Mutating a nanobody against a methyltransferase domain

The binder covers a patch of the target where hydrophobic side chains from a strand, a loop and a helix lie beside acidic and basic residues. The target is a methyltransferase type 11 domain-containing protein from the TACK group, and the binder is a nanobody. Nothing here was measured: structures and binding effects alike are computational predictions.

Target sequence: MCNIAVIEFFHHYAEVDEFKDKVVLEIGSKYVNGSVRPFIEKFLKPKLYIGIDLEPGLYVDIVTTAEAATNIFGVNRFDVVISTEVIEHVYDWQRVINAIKEVLKPGGYIYI

Starting binder: EVQLVESGGGLVQAGGSLRLSCVASGISISSDRLAWYRQPPGNERDWVATIKDDASISADSVKGRFTVSRDNAKNTLYLQMNSLEPEDTATYYCWDNNNVIWGQGTLVTVSS

Co-folded model of the target and the binder:
Amino acid sequence: MCNIAVIEFFHHYAEVDEFKDKVVLEIGSKYVNGSVRPFIEKFLKPKLYIGIDLEPGLYVDIVTTAEAATNIFGVNRFDVVISTEVIEHVYDWQRVINAIKEVLKPGGYIYI
Amino acid sequence: EVQLVESGGGLVQAGGSLRLSCVASGISISSDRLAWYRQPPGNERDWVATIKDDASISADSVKGRFTVSRDNAKNTLYLQMNSLEPEDTATYYCWDNNNVIWGQGTLVTVSS
Repeated sequence: MCNIAVIEFFHHYAEVDEFKDKVVLEIGSKYVNGSVRPFIEKFLKPKLYIGIDLEPGLYVDIVTTAEAATNIFGVNRFDVVISTEVIEHVYDWQRVINAIKEVLKPGGYIYI
Repeated sequence: EVQLVESGGGLVQAGGSLRLSCVASGISISSDRLAWYRQPPGNERDWVATIKDDASISADSVKGRFTVSRDNAKNTLYLQMNSLEPEDTATYYCWDNNNVIWGQGTLVTVSS
């Protein structure tokens, strides 16, 4: 889920070389009021974009928890992880942060 | 009628190989985000692999053993399963994320 300010942030600050031909994970990807995914996929051209969320819906490729990402994907699998407005809503945010660090490749980018 | 039909399941010895097919009818899957899931006996349906265009990602549990691919001319999604283990025993389903449809499933049994 994502508001217009987050979308405008990506529009202004995300660079093509951060995303072009990269493997991207978005945590909390279900469409509610807006999404960064259409912009990123259309203009930044990642190699593969995977969205995960607790509930099924638009832009959710896999229904799972953020904490389970390492078990599902393994370590060092993504070049970029996007986790907008998720951390402040989870009980154990440290487990989410640890999972993000584990699935991210060395030198990868995090957008929180 | 729009449908996905899986085939190629069966009984195989551990260490063996199978290739599953998922033939789509009533729709074209050539540009779709497609996936394989599996449901072990008595368990929930688990994600196996996703493909979009020529890029794919697989669950850590099958990485290096399973390869997802598609043949757009035959409107067919494939799952090549090598080095099969008893834990791979499940009903395998194909999923078209764009059209929000499941196949009927094909049973794979891996014996030791």

Numbering is sequential along each chain, not by an antibody scheme. At the start, binder R33 forms salt bridges with target E41 and D61, while binder W47, T50 and I57 cover hydrophobic residues including target I50, I62 and F73. Each mutant is made from the running best and compared with it.

1. Does A55->L make this binder stickier to the target? No, it is predicted to be far less sticky. In CDR2, A55 rests against target K47 and L48, and with leucine the binder cannot be placed reliably. The starting pose may leave little room here.

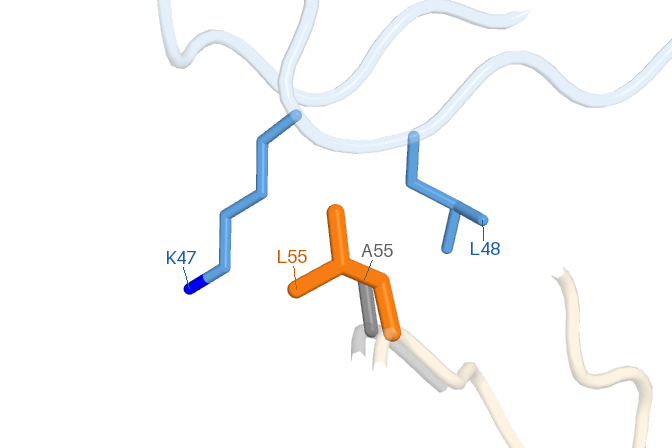
A55->L beside target K47 and L48, with the old side chain gray, the new one orange and target residues blue. Each close-up shows one of several predicted models, with close polar atoms joined by dashes; a bond that most other predictions lack is treated as absent in the text.

2. Could you tell me whether R33->P, S58->R and N97->S improve affinity? No, predicted affinity drops sharply. Proline removes the salt bridges of R33 in CDR1, and arginine adds positive charge where the binder's backbone hydrogen-bonds to target R77. N97 in CDR3 only grazes the target. No dependable pose emerges, and the three effects cannot be separated.

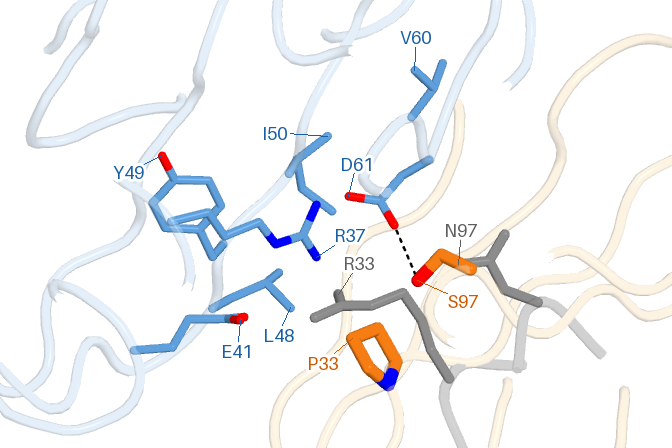
R33->P and N97->S with target R37, E41, Y49, V60 and D61.

3. In your opinion, does A55->W push affinity up or down? Far down, by prediction. Alanine's contact with target K47 and L48 gives way to an uncertain pose, again suggesting that bulk fits poorly here as the binder now sits.

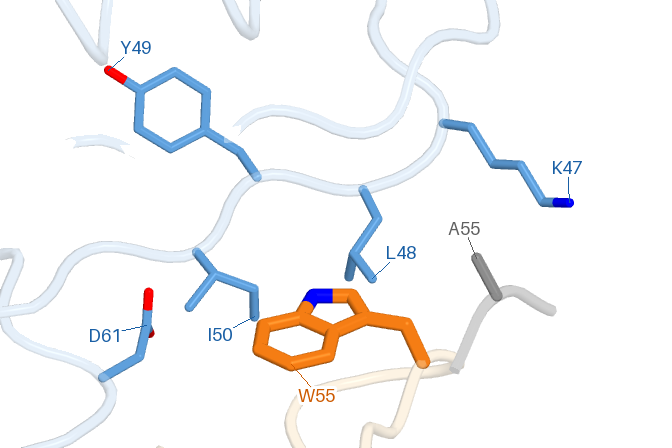
A55->W with target K47, L48, Y49 and I50.

4. Does R33->D make the binder stickier? No, it is computed to be less sticky. Arginine pairs with target E41 and D61 and hydrogen-bonds to the backbone of target Y49. Aspartate loses these bonds and puts negative charge near D61, while binder K52 comes close to the like-charged target R37. Lost attraction and new repulsion probably both count.

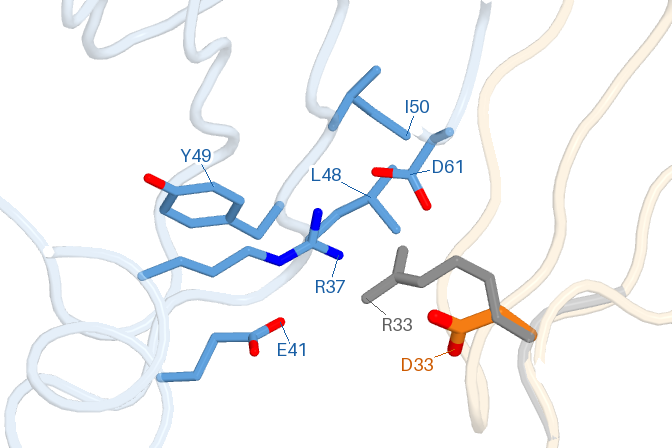
R33->D with target R37, E41, Y49 and D61.

5. Can you say whether S28->D improves affinity? Yes, predicted affinity improves. Neither side chain at this CDR1 position keeps contact with the target, so the contacts do not explain the gain. This mutant becomes the running best, and D28 is carried forward.

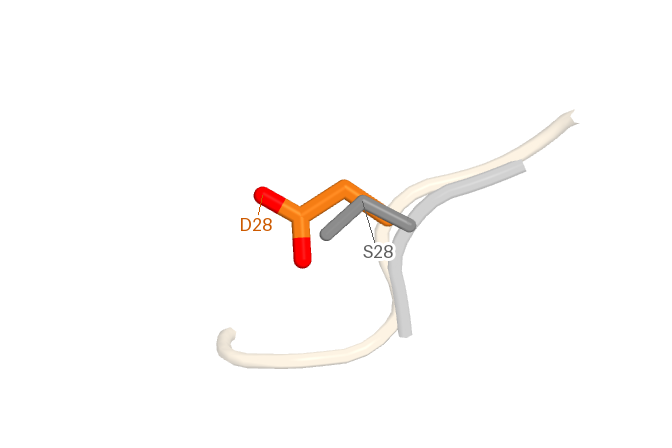
S28->D, with no target residue close enough to draw.

6. Do K52->I, S58->Y and N97->I push affinity up or down? Steeply down, in the prediction. Beforehand, K52 brushes target L48, the S58 backbone bonds to target R77, and N97 skims target V60 and D61. The mutant has no trustworthy pose to show which change matters.

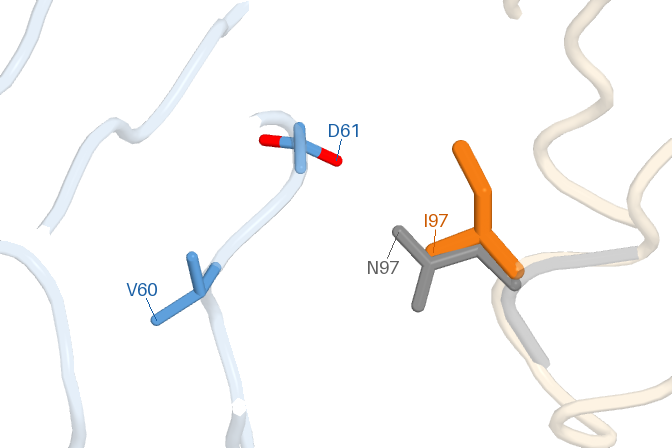
N97->I, laid onto the earlier pose, with target V60 and D61.

7. Do N97->I, N98->D and N99->L make the binder stickier? No, it is expected to be much less sticky. Of these CDR3 asparagines, only N97 reaches the target, and only faintly. Such sparse contacts do not explain why the mutant lacks a clear pose.

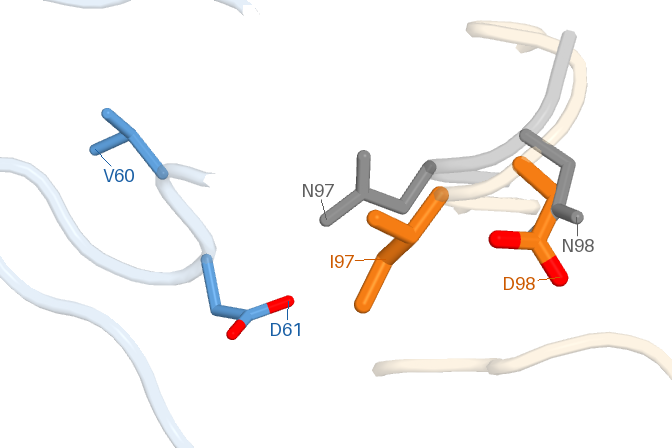
N97->I and N98->D with target V60 and D61.

8. Would you say that R33->Y, T50->G and S56->H improve affinity? No, computed affinity falls a long way. Tyrosine cannot replace the salt bridges of R33, and glycine removes the side chain that T50 lays against target I50. S56 scarcely meets target L48. Any of the three could contribute, and the mutant's placement is uncertain.

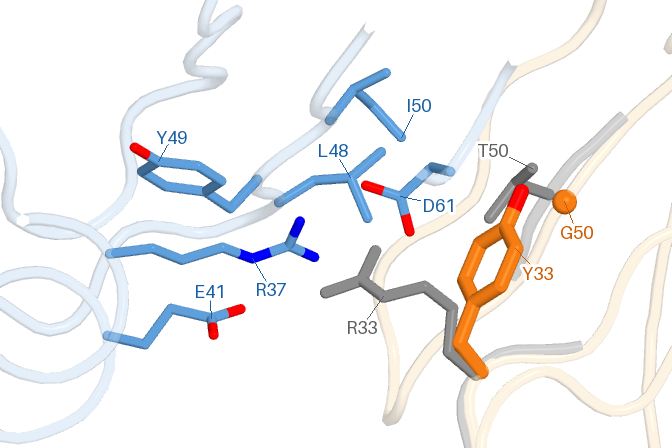
R33->Y and T50->G, laid onto the earlier pose, with target E41, Y49, I50 and D61.

9. Which way do K52->I, I57->Y and N97->I push affinity? Up, by prediction. The pose shifts. Where K52 and N97 make only glancing contact, I52 lies against target I50 and D61, and I97 also meets D61. Position 57 gives up target L48, R77 and F78, keeps I50 and F73, and gains I62 and I72, a hydrophobic cluster that plausibly suits an aromatic ring. Binder T50 moves from target I50 to I62 and takes over the hydrogen bond to the D61 backbone from binder Y37, which now touches target V63. Binder W47 loses target F73. The two new isoleucines also appear in mutant 6, so their value seems to depend on their company. All three mutations enter the running best.

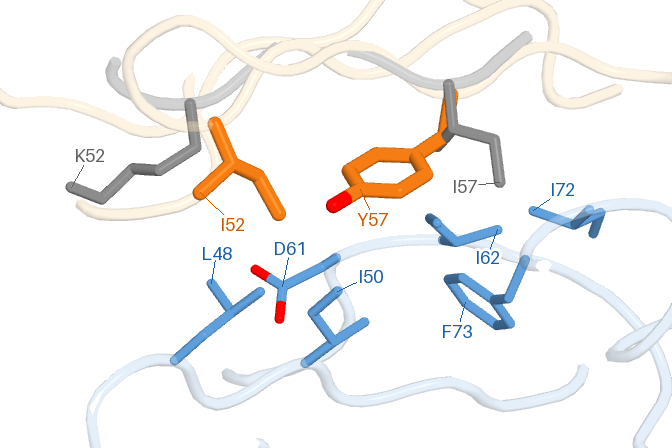
I57->Y and K52->I, with the old binder laid onto the new pose, beside target I50, D61, I62, I72 and F73.

10. Do R33->S, S58->Q and I97->L make the binder stickier? No, it is modelled as far less sticky. In the shifted pose, R33 still bonds to target D61 and the Y49 backbone, a role for which serine seems ill suited, being short and neutral. I97 also leans on D61, and S58 just reaches target I72. With no settled pose, the blame cannot be divided.

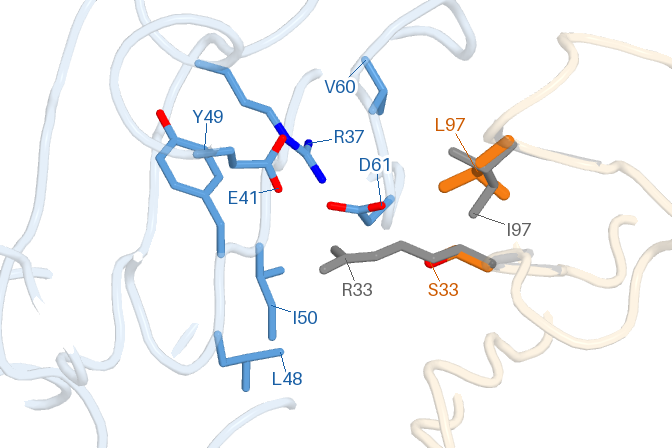
R33->S and I97->L, laid onto the earlier pose, with target Y49, V60 and D61.

11. Could you tell me whether R33->N, T50->E and Y57->F improve affinity? No, predicted affinity drops heavily. The mutant removes a positive charge and adds a negative one near target D61, which probably disfavors binding, and it also deletes the hydroxyl of Y57. No reliable pose is found.

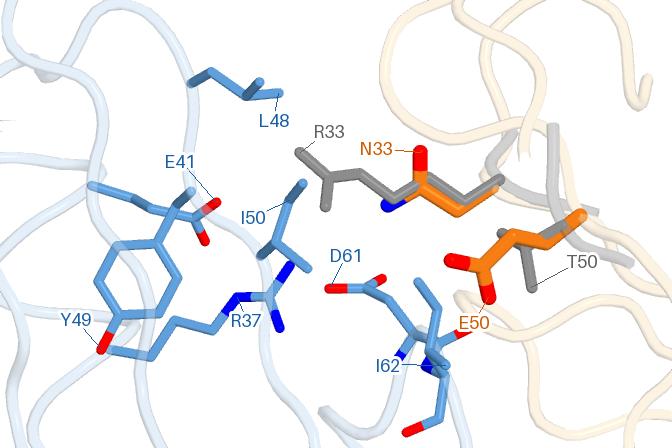
R33->N and T50->E, laid onto the earlier pose, with target Y49, D61 and I62.

12. In your view, do R33->Y, Y57->W and W95->F push affinity up or down? Far down, as computed. The salt bridge to target D61 is lost, a larger ring must fit against target I62 and F73, and the CDR3 side chain touching target G57 shrinks. The pose is too uncertain to tell these effects apart.

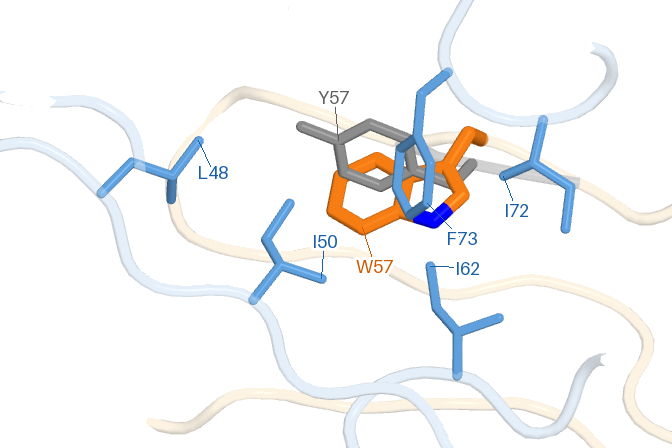
Y57->W, laid onto the earlier pose, with target I50, I62, I72 and F73.

13. Do R33->Y, Y57->L and I97->L make the binder stickier? No, it is predicted to be much less sticky. Two partners of target D61 change, and the ring in the hydrophobic cluster goes. No convincing pose remains, which suggests that keeping positions 57 and 97 hydrophobic is not enough.

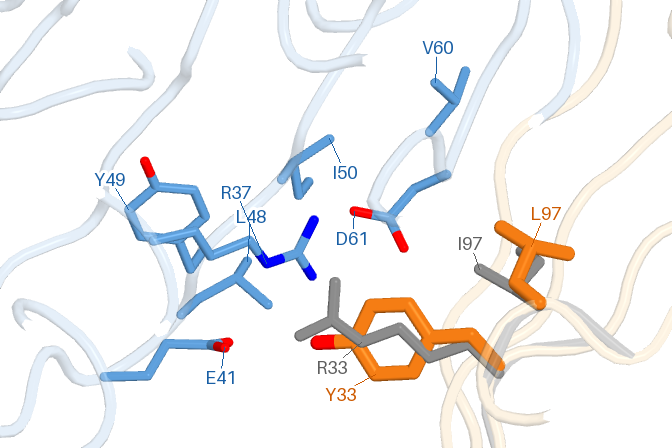
R33->Y and I97->L, laid onto the earlier pose, with target Y49, V60 and D61.

14. Can you say whether N98->D alone improves affinity? No, modelled affinity drops. Neither residue holds a contact with the target, so the contacts offer no explanation.

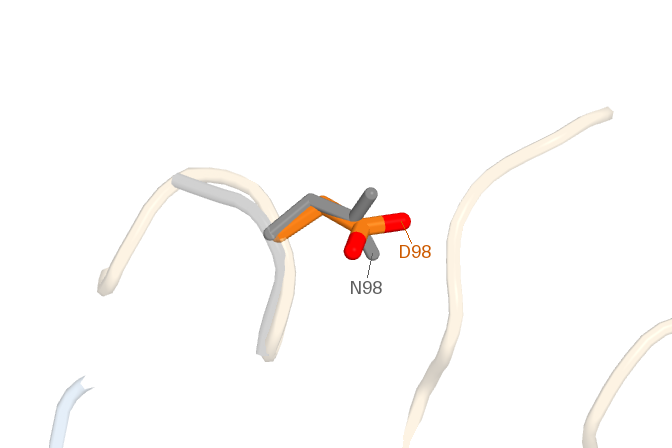
N98->D, with no target residue near enough to draw.

15. Do I52->L, Y57->S and I97->L push affinity up or down? Sharply down, by prediction. Serine is probably too small to cover target I50, I62, I72 and F73 as tyrosine does, and both leucines alter the shape presented to target D61. The binder has no clear placement even though R33 is intact.

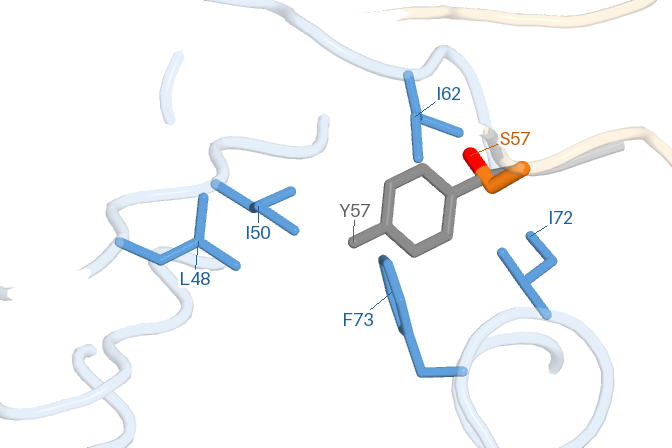
Y57->S, laid onto the earlier pose, with target I50, I62, I72 and F73.

16. Do R33->Y, T50->R and W95->N make the binder stickier? No, it is computed to be far less sticky. R33 and T50 both bond to target D61, and W95 rests on target G57. The mutant finds no dependable pose, so an arginine at 50 does not appear to stand in for the one at 33 in this combination.

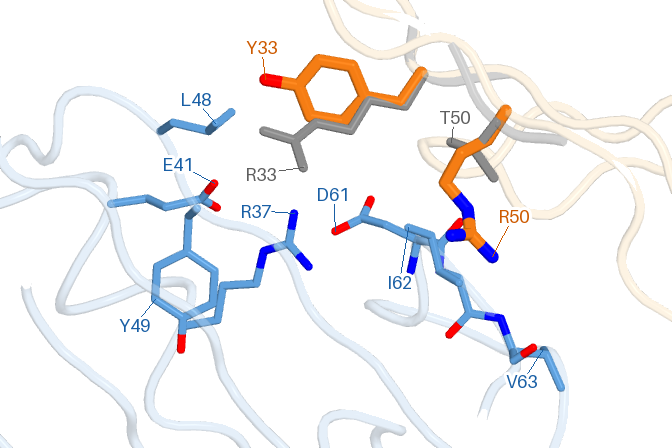
R33->Y and T50->R, laid onto the earlier pose, with target Y49, D61, I62 and V63.

17. Would you say that A55->L, S56->T and W95->L improve affinity? Yes, predicted affinity improves. In this pose A55 has no lasting contact, whereas L55 reaches target L48. Position 56 stays clear of the target, and L95 gives up tryptophan's contact with target G57. The shift may have made room for the leucine that fares badly in mutant 1, although its share of the gain is not isolated. All three mutations join the running best.

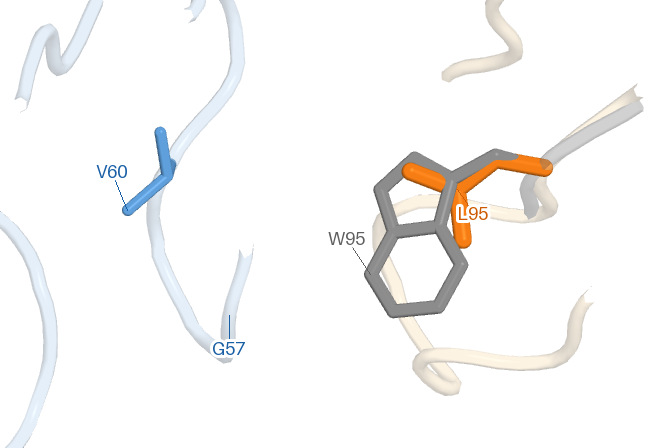
W95->L with target G57 and V60.

18. Which way do S58->Y, N99->L and V100->G push affinity? Neither way, it seems from the prediction. Tyrosine grazes target I72 as serine does, position 99 stays out of contact, and glycine loses valine's contact with target L58. That contact may be minor, or its loss may be offset. The running best is unchanged.

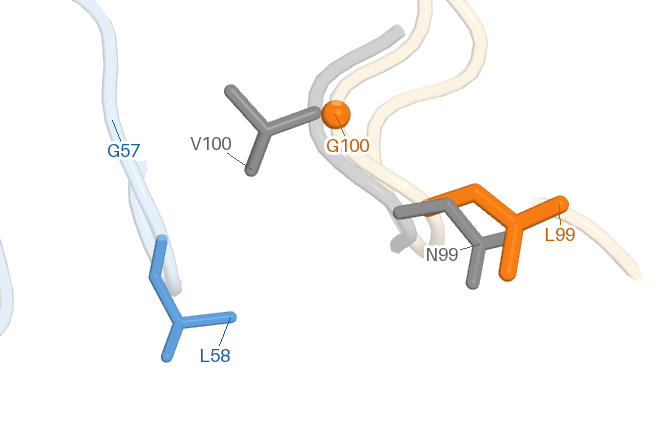
V100->G and N99->L with target G57 and L58.

19. Do R33->L, Y57->Q and V100->I make the binder stickier? No, it is expected to be far less sticky. Leucine cannot form a salt bridge with target D61, and polar glutamine seems a poor match for the hydrophobic cluster. The change beside target L58 is chemically milder, but without a reliable pose no single cause can be named.

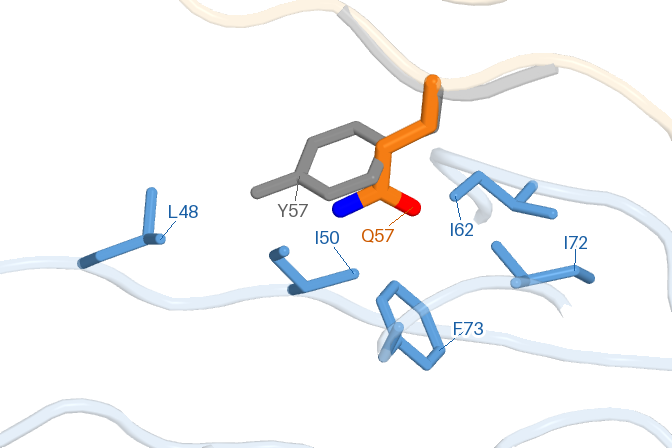
Y57->Q, laid onto the earlier pose, with target I50, I62, I72 and F73.

The best design overall is mutant 17, carrying S28->D, K52->I, A55->L, S56->T, I57->Y, W95->L and N97->I. It is predicted to bind far better than the start, with moderate confidence in the modelled interface.

Final binder: EVQLVESGGGLVQAGGSLRLSCVASGIDISSDRLAWYRQPPGNERDWVATIIDDLTYSADSVKGRFTVSRDNAKNTLYLQMNSLEPEDTATYYCLDINNVIWGQGTLVTVSS

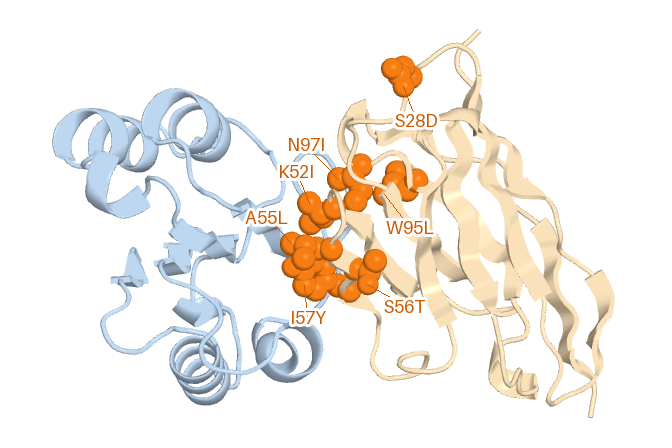
The whole final complex, with the target pale blue, the binder pale orange and side chains that differ from the start as orange spheres.

The predictions favor a binder that surrounds target D61 and covers the hydrophobic surface beside it. Around D61, they favor arginine at binder position 33 for the salt bridge, threonine at 50 for a hydrogen bond to the backbone, and isoleucines at 52 and 97. Over target I50, I62, I72 and F73, they favor tyrosine at 57, with the binder's framework W47 and Y37 extending the cover to target V63. Leucine at 55 reaches target L48 in the shifted pose, and aspartate at 28 helps for no visible reason.

The predictions argue against aspartate at binder position 33 or 98, and against bulk at 55 in the starting pose. Every mutant that replaces R33, T50, Y57 or I97 also does worse, though nearly all change several residues at once, so these positions are best kept as a set.